Side-chain recognition between a nanobody and bacterial cytidine deaminase

The surface of bacterial cytidine deaminase covered by this nanobody consisted of a polar, partly acidic N-terminal helix, the edge of a neighbouring β-strand, and part of a second helix. All structures and binding effects described here came from computation, not from measurement.

Target sequence: MEDELIQAAQEACKFSYSPYSNFSVGAAILTEDDQIFTGTNVENASLGLTMCAERVAVFNALSHGHRKFKLLAVYTPTDIPVYPCGACLQVISEFCDNLTIIIAWKRGKLRTTLNTLLTHPFRGEA

Starting nanobody sequence: QVQLVESGGALVQPGGSLRLSCAASGFSVGLNVMRWYRQAPGKEREWVAAISSVDGTTTYEDSVKGRFTISRDDARNTVYLQMNSLKPEDTAVYYCAARVLRPLGPGIYTLSGMHWGQGTQVTVSS

Backbone model:
């Protein structure tokens, strides 16, 4: 299951809009009912408006009515692992308690969790 | 409609070689992660090898590394397991397996449960 999710993330990379960094990222999130929603990074000239692949994937799933997730894969075409940024981790933490995250790159993959990467997310009261 | 049919299992002597085939129908082996598993008498089914659809990367269980090679022929929609230097401990029923990744729309997929073939018996004995 992890390998299939990584494959979906790799395919999403092809559609990256990253003219400022030349850095493509793909992401795929697996829902509890085994649907996969992908995303890729979309940069903006005002870099603070850049949307990371992970957030695009999560928003894709959310906008289709899915709020329960099992697994996130993030792929970068790099020689070393590249981890989700804090903004992406905070966004994911709104919907997940402890999501398993697969970090994949050209030379390997590793498994981690949301709680390992972001130990004290900001929480609010609704 | 998804079907996997293994063949090529036989009785062979220790040190011998054997090539297993898995004919797939209802999906493309070139677009999905393909796997071999095996089950020895009285044991749980264990993973043996996998081949990625995206870059063709192969992975192997430690006890078969260097002896077994997984490959595929996209034109014949067939996956192979070349087994060399066979040992009595390789005696098992060998299964081809896949989860089928099906697109539902742009950036949206469903992932099937694991599909199994019927298995083919490999016996390594003098």
């Amino acid at each position: 299951m992890e390998d299939e999710l990584i494959q979906a993330a790799q395919e999403a990379c092809k559609f990256s809009y990253s003219p400022y960094s030349n850095f493509s990222v793909g992401a795929a999130i697996l829902t509890e009912d085994d649907q996969i929603f992908t995303g890729t990074n979309v940069e903006n000239a005002s870099l603070g408006l850049t949307m990371c692949a992970e957030r695009v994937a999560v928003f894709n799933a959310l906008s289709h009515g899915h709020r329960k997730f099992k697994l996130l894969a993030v792929y970068t075409p790099t020689d070393i692992p590249v981890y989700p940024c804090g903004a992406c981790l905070q966004v994911i933490s709104e919907f997940c308690d402890n999501l398993t995250i697969i970090i994949a790159w050209k030379r390997g993959k590793l498994r981690t969790t949301l709680n390992t990467l972001l130990t004290h997310p900001f929480r609010g009261e609704a | 409609q998804v079907q996997l049919v293994e063949s090529g299992g036989a009785l062979v002597q220790p040190g011998g070689s054997l090539r297993l085939s898995c004919a797939a129908s209802g999906f493309s082996v070139g677009l999905n992660v393909m796997r071999w598993y095996r089950q020895a008498p009285g044991k749980e089914r264990e993973w043996v090898a996998a081949i990625s659809s995206v870059d063709g990367t192969t992975t192997y269980e430690d006890s078969v590394k260097g002896r077994f090679t997984i490959s595929r022929d996209d034109a014949r929609n067939t996956v192979y397991l070349q087994m060399n230097s066979l040992k009595p401990e390789d005696t098992a029923v060998y299964y081809c397996a896949a989860r089928v990744l099906r697109p539902l729309g742009p950036g949206i997929y469903t992932l099937s449960g694991m599909h199994w073939g019927q298995g083919t018996q490999v016996t390594v004995s003098s």

Residues are numbered sequentially along each chain, not by an antibody scheme. In the starting complex, all three CDRs met the target's N-terminal helix, and CDR3 also ran along the strand at target I36 to T38. Each variant was made from the current lead, initially the starting design, and compared with it.

The first substitution, S53G in CDR2, greatly improved predicted binding. The serine side chain had formed a hydrogen bond with target Q7, whereas glycine bonded to Q7 through its backbone. Removing the side chain probably let the loop sit more comfortably against the helix. This variant became the current lead.

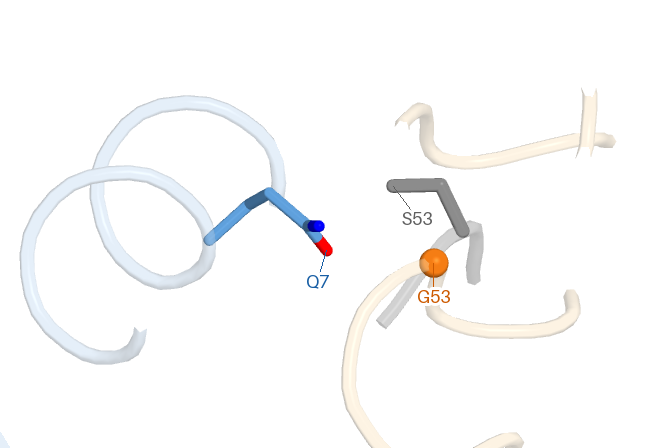
S53G beside target Q7, with the old side chain in gray, the new residue in orange and the target in blue. Each close-up shows one of several predicted models, with close polar atoms joined by dashes; the text goes by what most predictions agree on, which may be fewer bonds.

R35N in CDR1 was predicted to destabilize the complex. Arginine had made a salt bridge with target E4, while the shorter, neutral asparagine found no lasting contact. Binder R99 also lost its packing against E4, and the substitution was not kept.

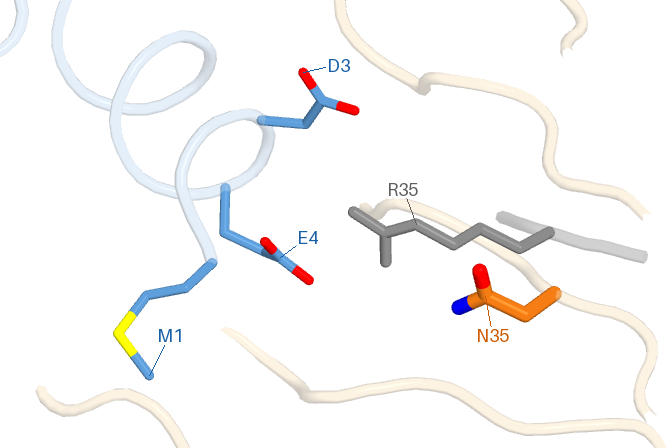
R35N with target M1, D3 and E4.

Combining V33S with R35N in CDR1 sharply reduced predicted binding. Valine's packing against target D3 and E4 gave way to a serine hydrogen bond with D3, and the salt bridge was again absent. CDR2 exchanged contacts with target Q7 and Q10 for others with D3 and I6. Since R35N alone had cost less, losing the valine apparently added to the damage.

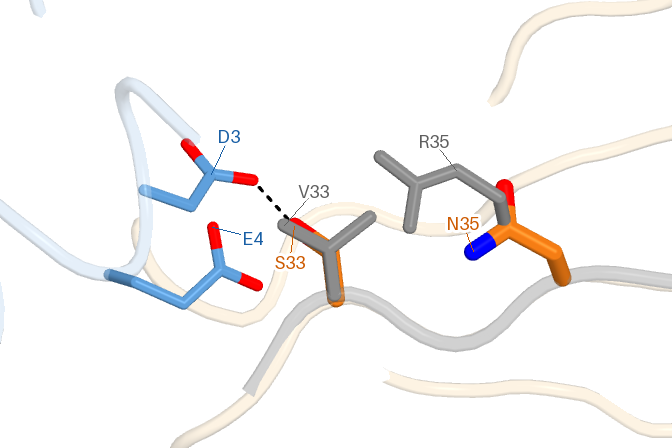
V33S and R35N near target D3 and E4, with the old binder superimposed on the new pose.

G53Y in CDR2 was predicted to impair binding severely. Tyrosine lay against target Q7 and hydrogen-bonded to the backbone of I6 and Q7, but the glycine's backbone bond was gone, and binder V54 moved from Q7 and Q10 to I6. The ring seemed to gain its contacts by displacing the loop, and glycine was retained.

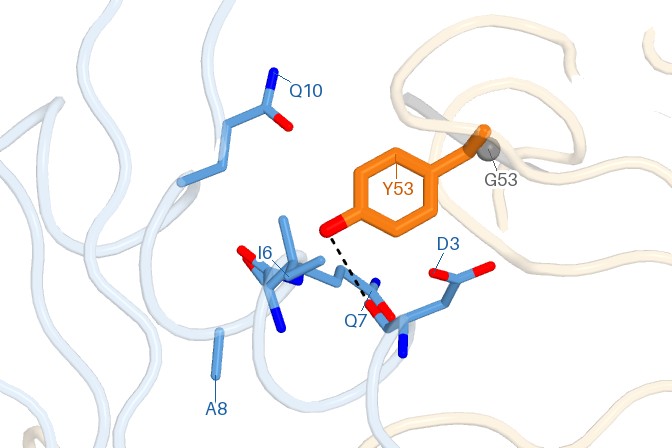
G53Y near target I6, Q7 and Q10, with the old binder superimposed on the new pose.

With G107Q in CDR3, predicted binding was reduced. Glutamine preserved the glycine's backbone hydrogen bonds to target T38 and N60 and added further bonding to T38. The contacts therefore did not explain the loss, although the loop may have needed glycine's conformational freedom.

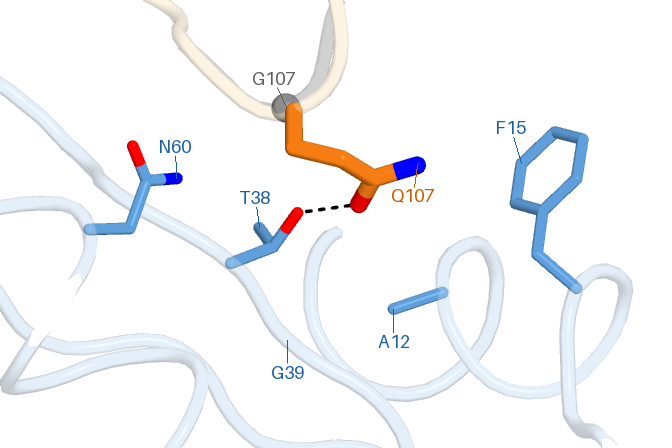
G107Q with target T38, G39 and N60.

Together, R35Y in CDR1 and G53W in CDR2 were predicted to destabilize the complex greatly. Large aromatic residues replaced both the salt-bridge partner of target E4 and the glycine bonded to Q7. No reliable binding geometry emerged, so new contacts could not be assigned, and the two effects could not be separated.

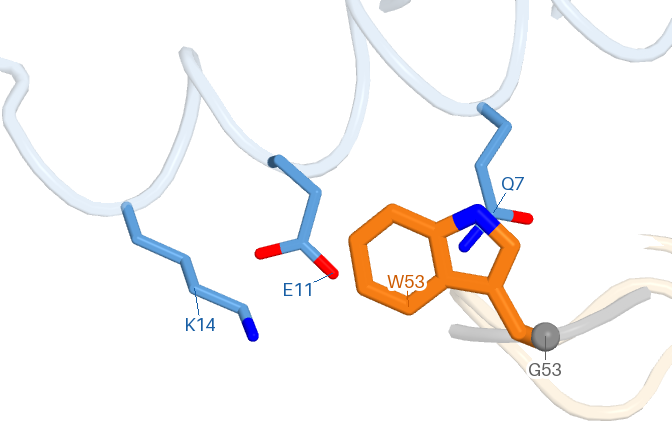
G53W near target Q7, E11 and K14, with the variant superimposed on the earlier design's pose.

The CDR3 substitution R99Y reduced predicted binding. Tyrosine rested against target E4, as arginine had, and also reached M1, but binder L101 lost its contact with Q7. A flexible, positive side chain may have suited the acidic end of the helix better than a rigid ring.

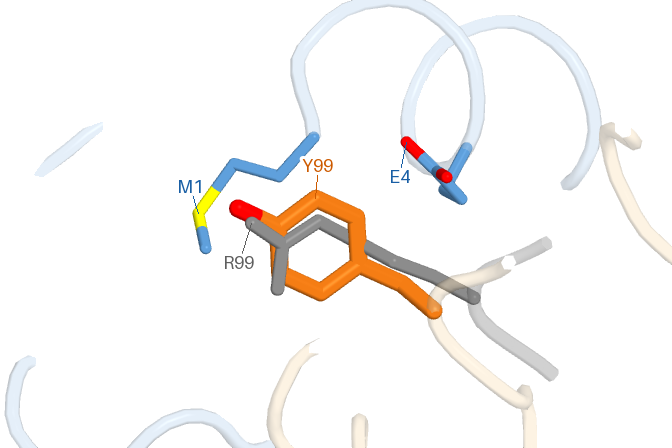
R99Y with target M1 and E4.

A large reduction in predicted binding followed Y109I in CDR3. Isoleucine kept both the main-chain hydrogen bond and the packing with target I36, but lacked tyrosine's contact with T38. Backbone pairing thus appeared insufficient without a side chain broad enough to cover both strand residues.

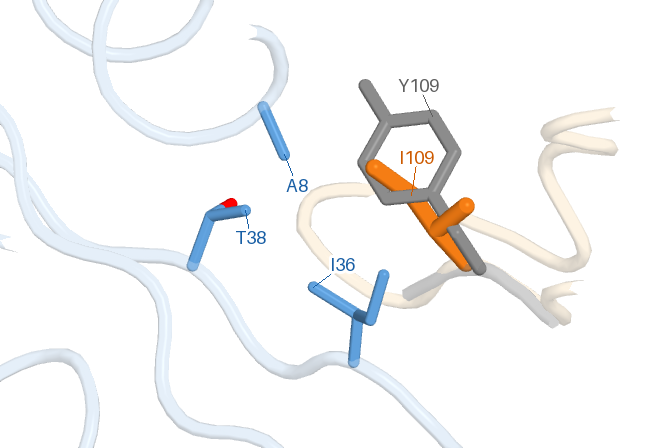
Y109I with target A8, I36 and T38.

The variant carrying D55L in CDR2 and R99G in CDR3 showed much reduced predicted binding. Aspartate had only grazed target Q10 and Y75, while arginine had lain against E4. The altered nanobody could not be placed on the target with confidence, and neither substitution could be singled out as the cause.

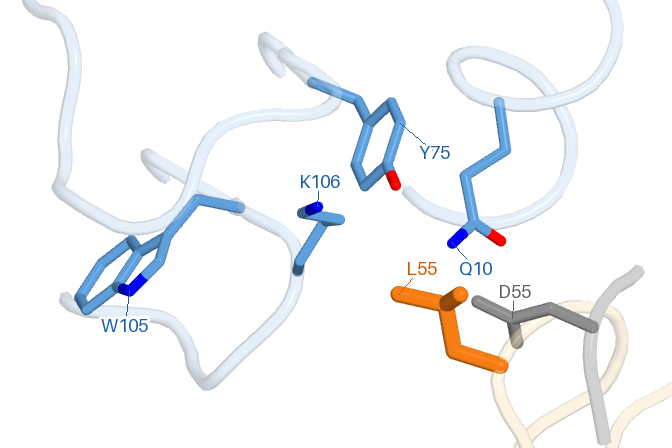
D55L with target Q10, Y75, W105 and K106.

On its own, D55Y in CDR2 was predicted to impair binding. Tyrosine packed against target Q10, where aspartate had made only marginal contact, and the backbone of binder V33 gained a hydrogen bond to Q7. These gains left the decline unexplained. The current lead still carried only S53G.

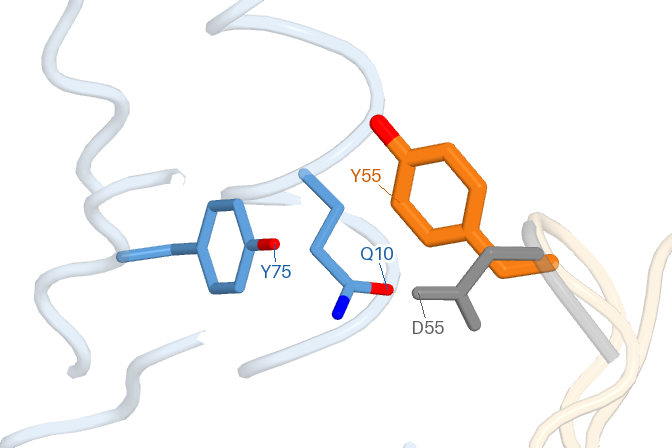
D55Y with target Q10 and Y75.

T110R in CDR3 was predicted to stabilize the complex. Threonine had scarcely reached target D34 and Q35, whereas arginine lay along Q35 and hydrogen-bonded to the backbone of target D33. Binder L104 also came to rest against Q35. Arginine's length and positive charge plausibly suited this acidic entry to the strand, and T110R joined S53G in the current lead.

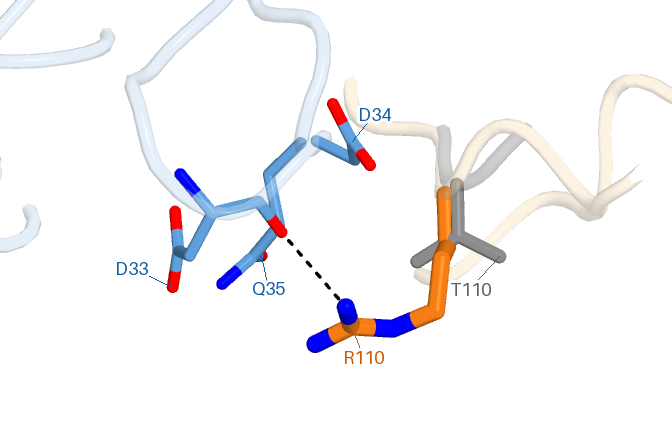
T110R with target D33, D34 and Q35.

When V54P in CDR2 was paired with I108H in CDR3, predicted binding improved. Valine had contacted target Q7, Q10 and E11, with a backbone hydrogen bond to Q7; proline kept only the packing against Q10. Histidine retained isoleucine's contact with target F37, gave up H64 and formed a hydrogen bond with Q35. Elsewhere, binder L104 lost its packing with Q35, G107 lost one bond to T38, and R110 lost its bond to D33. A stiffer CDR2 or the new polar contact may have outweighed these losses, but neither substitution was tested alone. Both were carried forward.

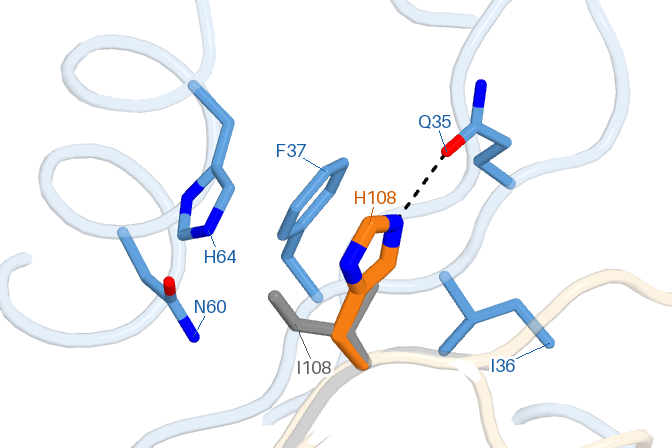
I108H with target Q35, F37 and H64.

Introduced next to the new proline, G53Y reduced predicted binding. Tyrosine now leaned on target E11, while Q7 lost both its hydrogen bond to the glycine backbone and its contact with binder L101. The ring was thus disfavored in both versions of CDR2.

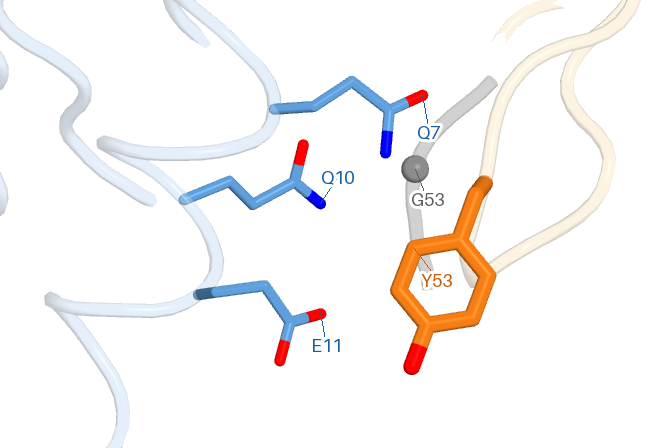
G53Y with target Q7, Q10 and E11.

V33K in CDR1, together with L104Q in CDR3, was predicted to destabilize the complex strongly. Lysine kept valine's contact with target D3 but not E4, and glutamine made no persistent contact where leucine had brushed Q35. Binder G53 and P54 also lost their hold on Q7 and Q10. The similar disturbance in the V33S variant suggested a poor fit at binder position 33, despite lysine's complementary charge, although this pair could not establish it.

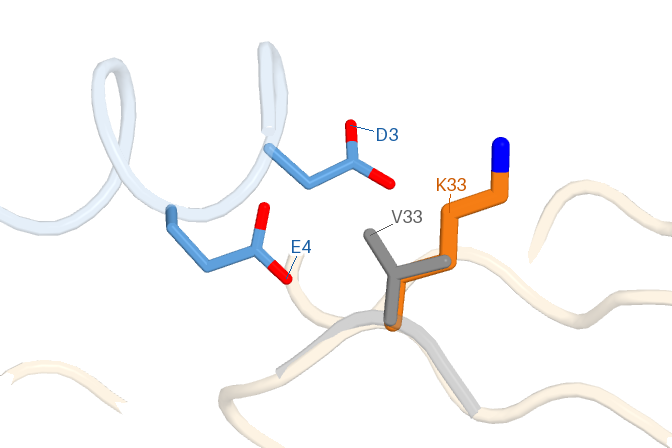
V33K near target D3 and E4, with the old binder superimposed on the new pose.

G53L in CDR2 greatly reduced predicted binding. Leucine packed against target Q7 in place of the glycine's backbone hydrogen bond. Binder L31 gained a backbone bond to Q7, but L101 lost contact with it. Like the other results at position 53, this suggested little room for a side chain.

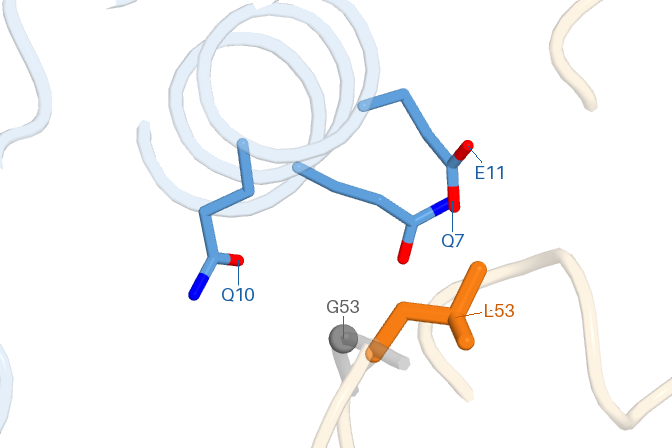
G53L with target Q7, Q10 and E11.

L104M in CDR3 left predicted binding essentially unchanged. Leucine had only skimmed target Q35, and methionine had no regular partner, consistent with a conservative exchange at the rim of the interface. Leucine was kept.

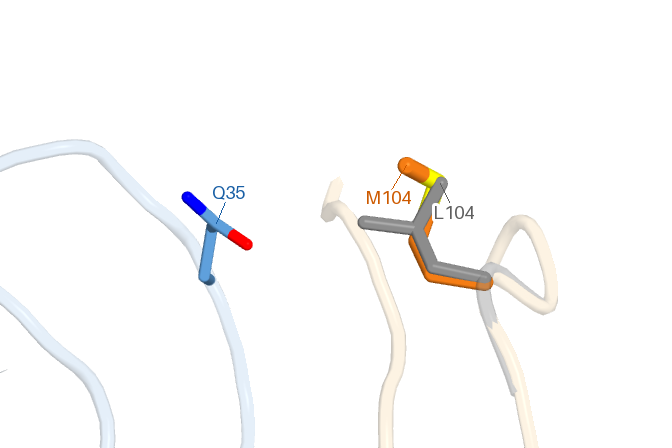
L104M beside target Q35.

The best design overall carried S53G, V54P, I108H and T110R. Its predicted binding was greatly improved over that of the starting nanobody, and its interface was modelled with confidence.

Final nanobody sequence: QVQLVESGGALVQPGGSLRLSCAASGFSVGLNVMRWYRQAPGKEREWVAAISGPDGTTTYEDSVKGRFTISRDDARNTVYLQMNSLKPEDTAVYYCAARVLRPLGPGHYRLSGMHWGQGTQVTVSS

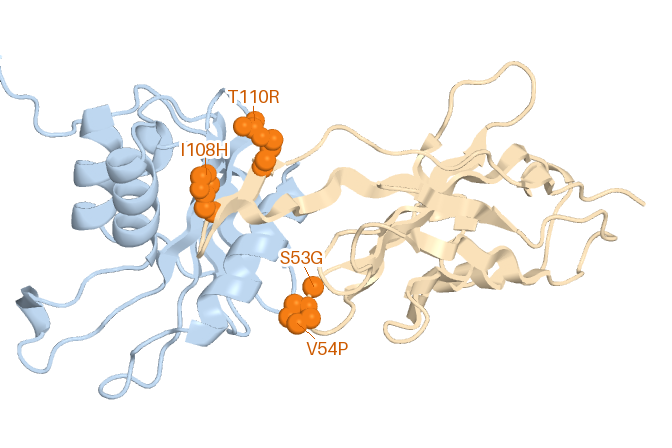
The whole final complex, with the target in pale blue, the binder in pale orange and the side chains that differ from the start as orange spheres.

Along the target's N-terminal helix, the predictions favored a compact hydrophobic residue, binder V33, against D3 and E4, and arginines at positions 35 and 99 to pair with and flank E4. Target Q7 was best served by the backbone of glycine at binder position 53, with L101 packed alongside. Along the strand, they favored main-chain hydrogen bonds from binder G107, Y109 and L111 to target T38, I36 and D34, respectively, with an aromatic ring at 109 and a long, positive side chain at 110. Proline at 54, against target Q10, and histidine at 108, against Q35 and F37, were favored as a pair.

The predictions argued against placing a side chain at binder position 53, exchanging the arginines beside target E4 for neutral residues, or shrinking Y109. Glutamine at 107, tyrosine at 55 and probably polar residues at 33 were also disfavored. Added contacts were often a poor guide, and preserving the fit around target E4, Q7 and the strand edge appeared to matter more.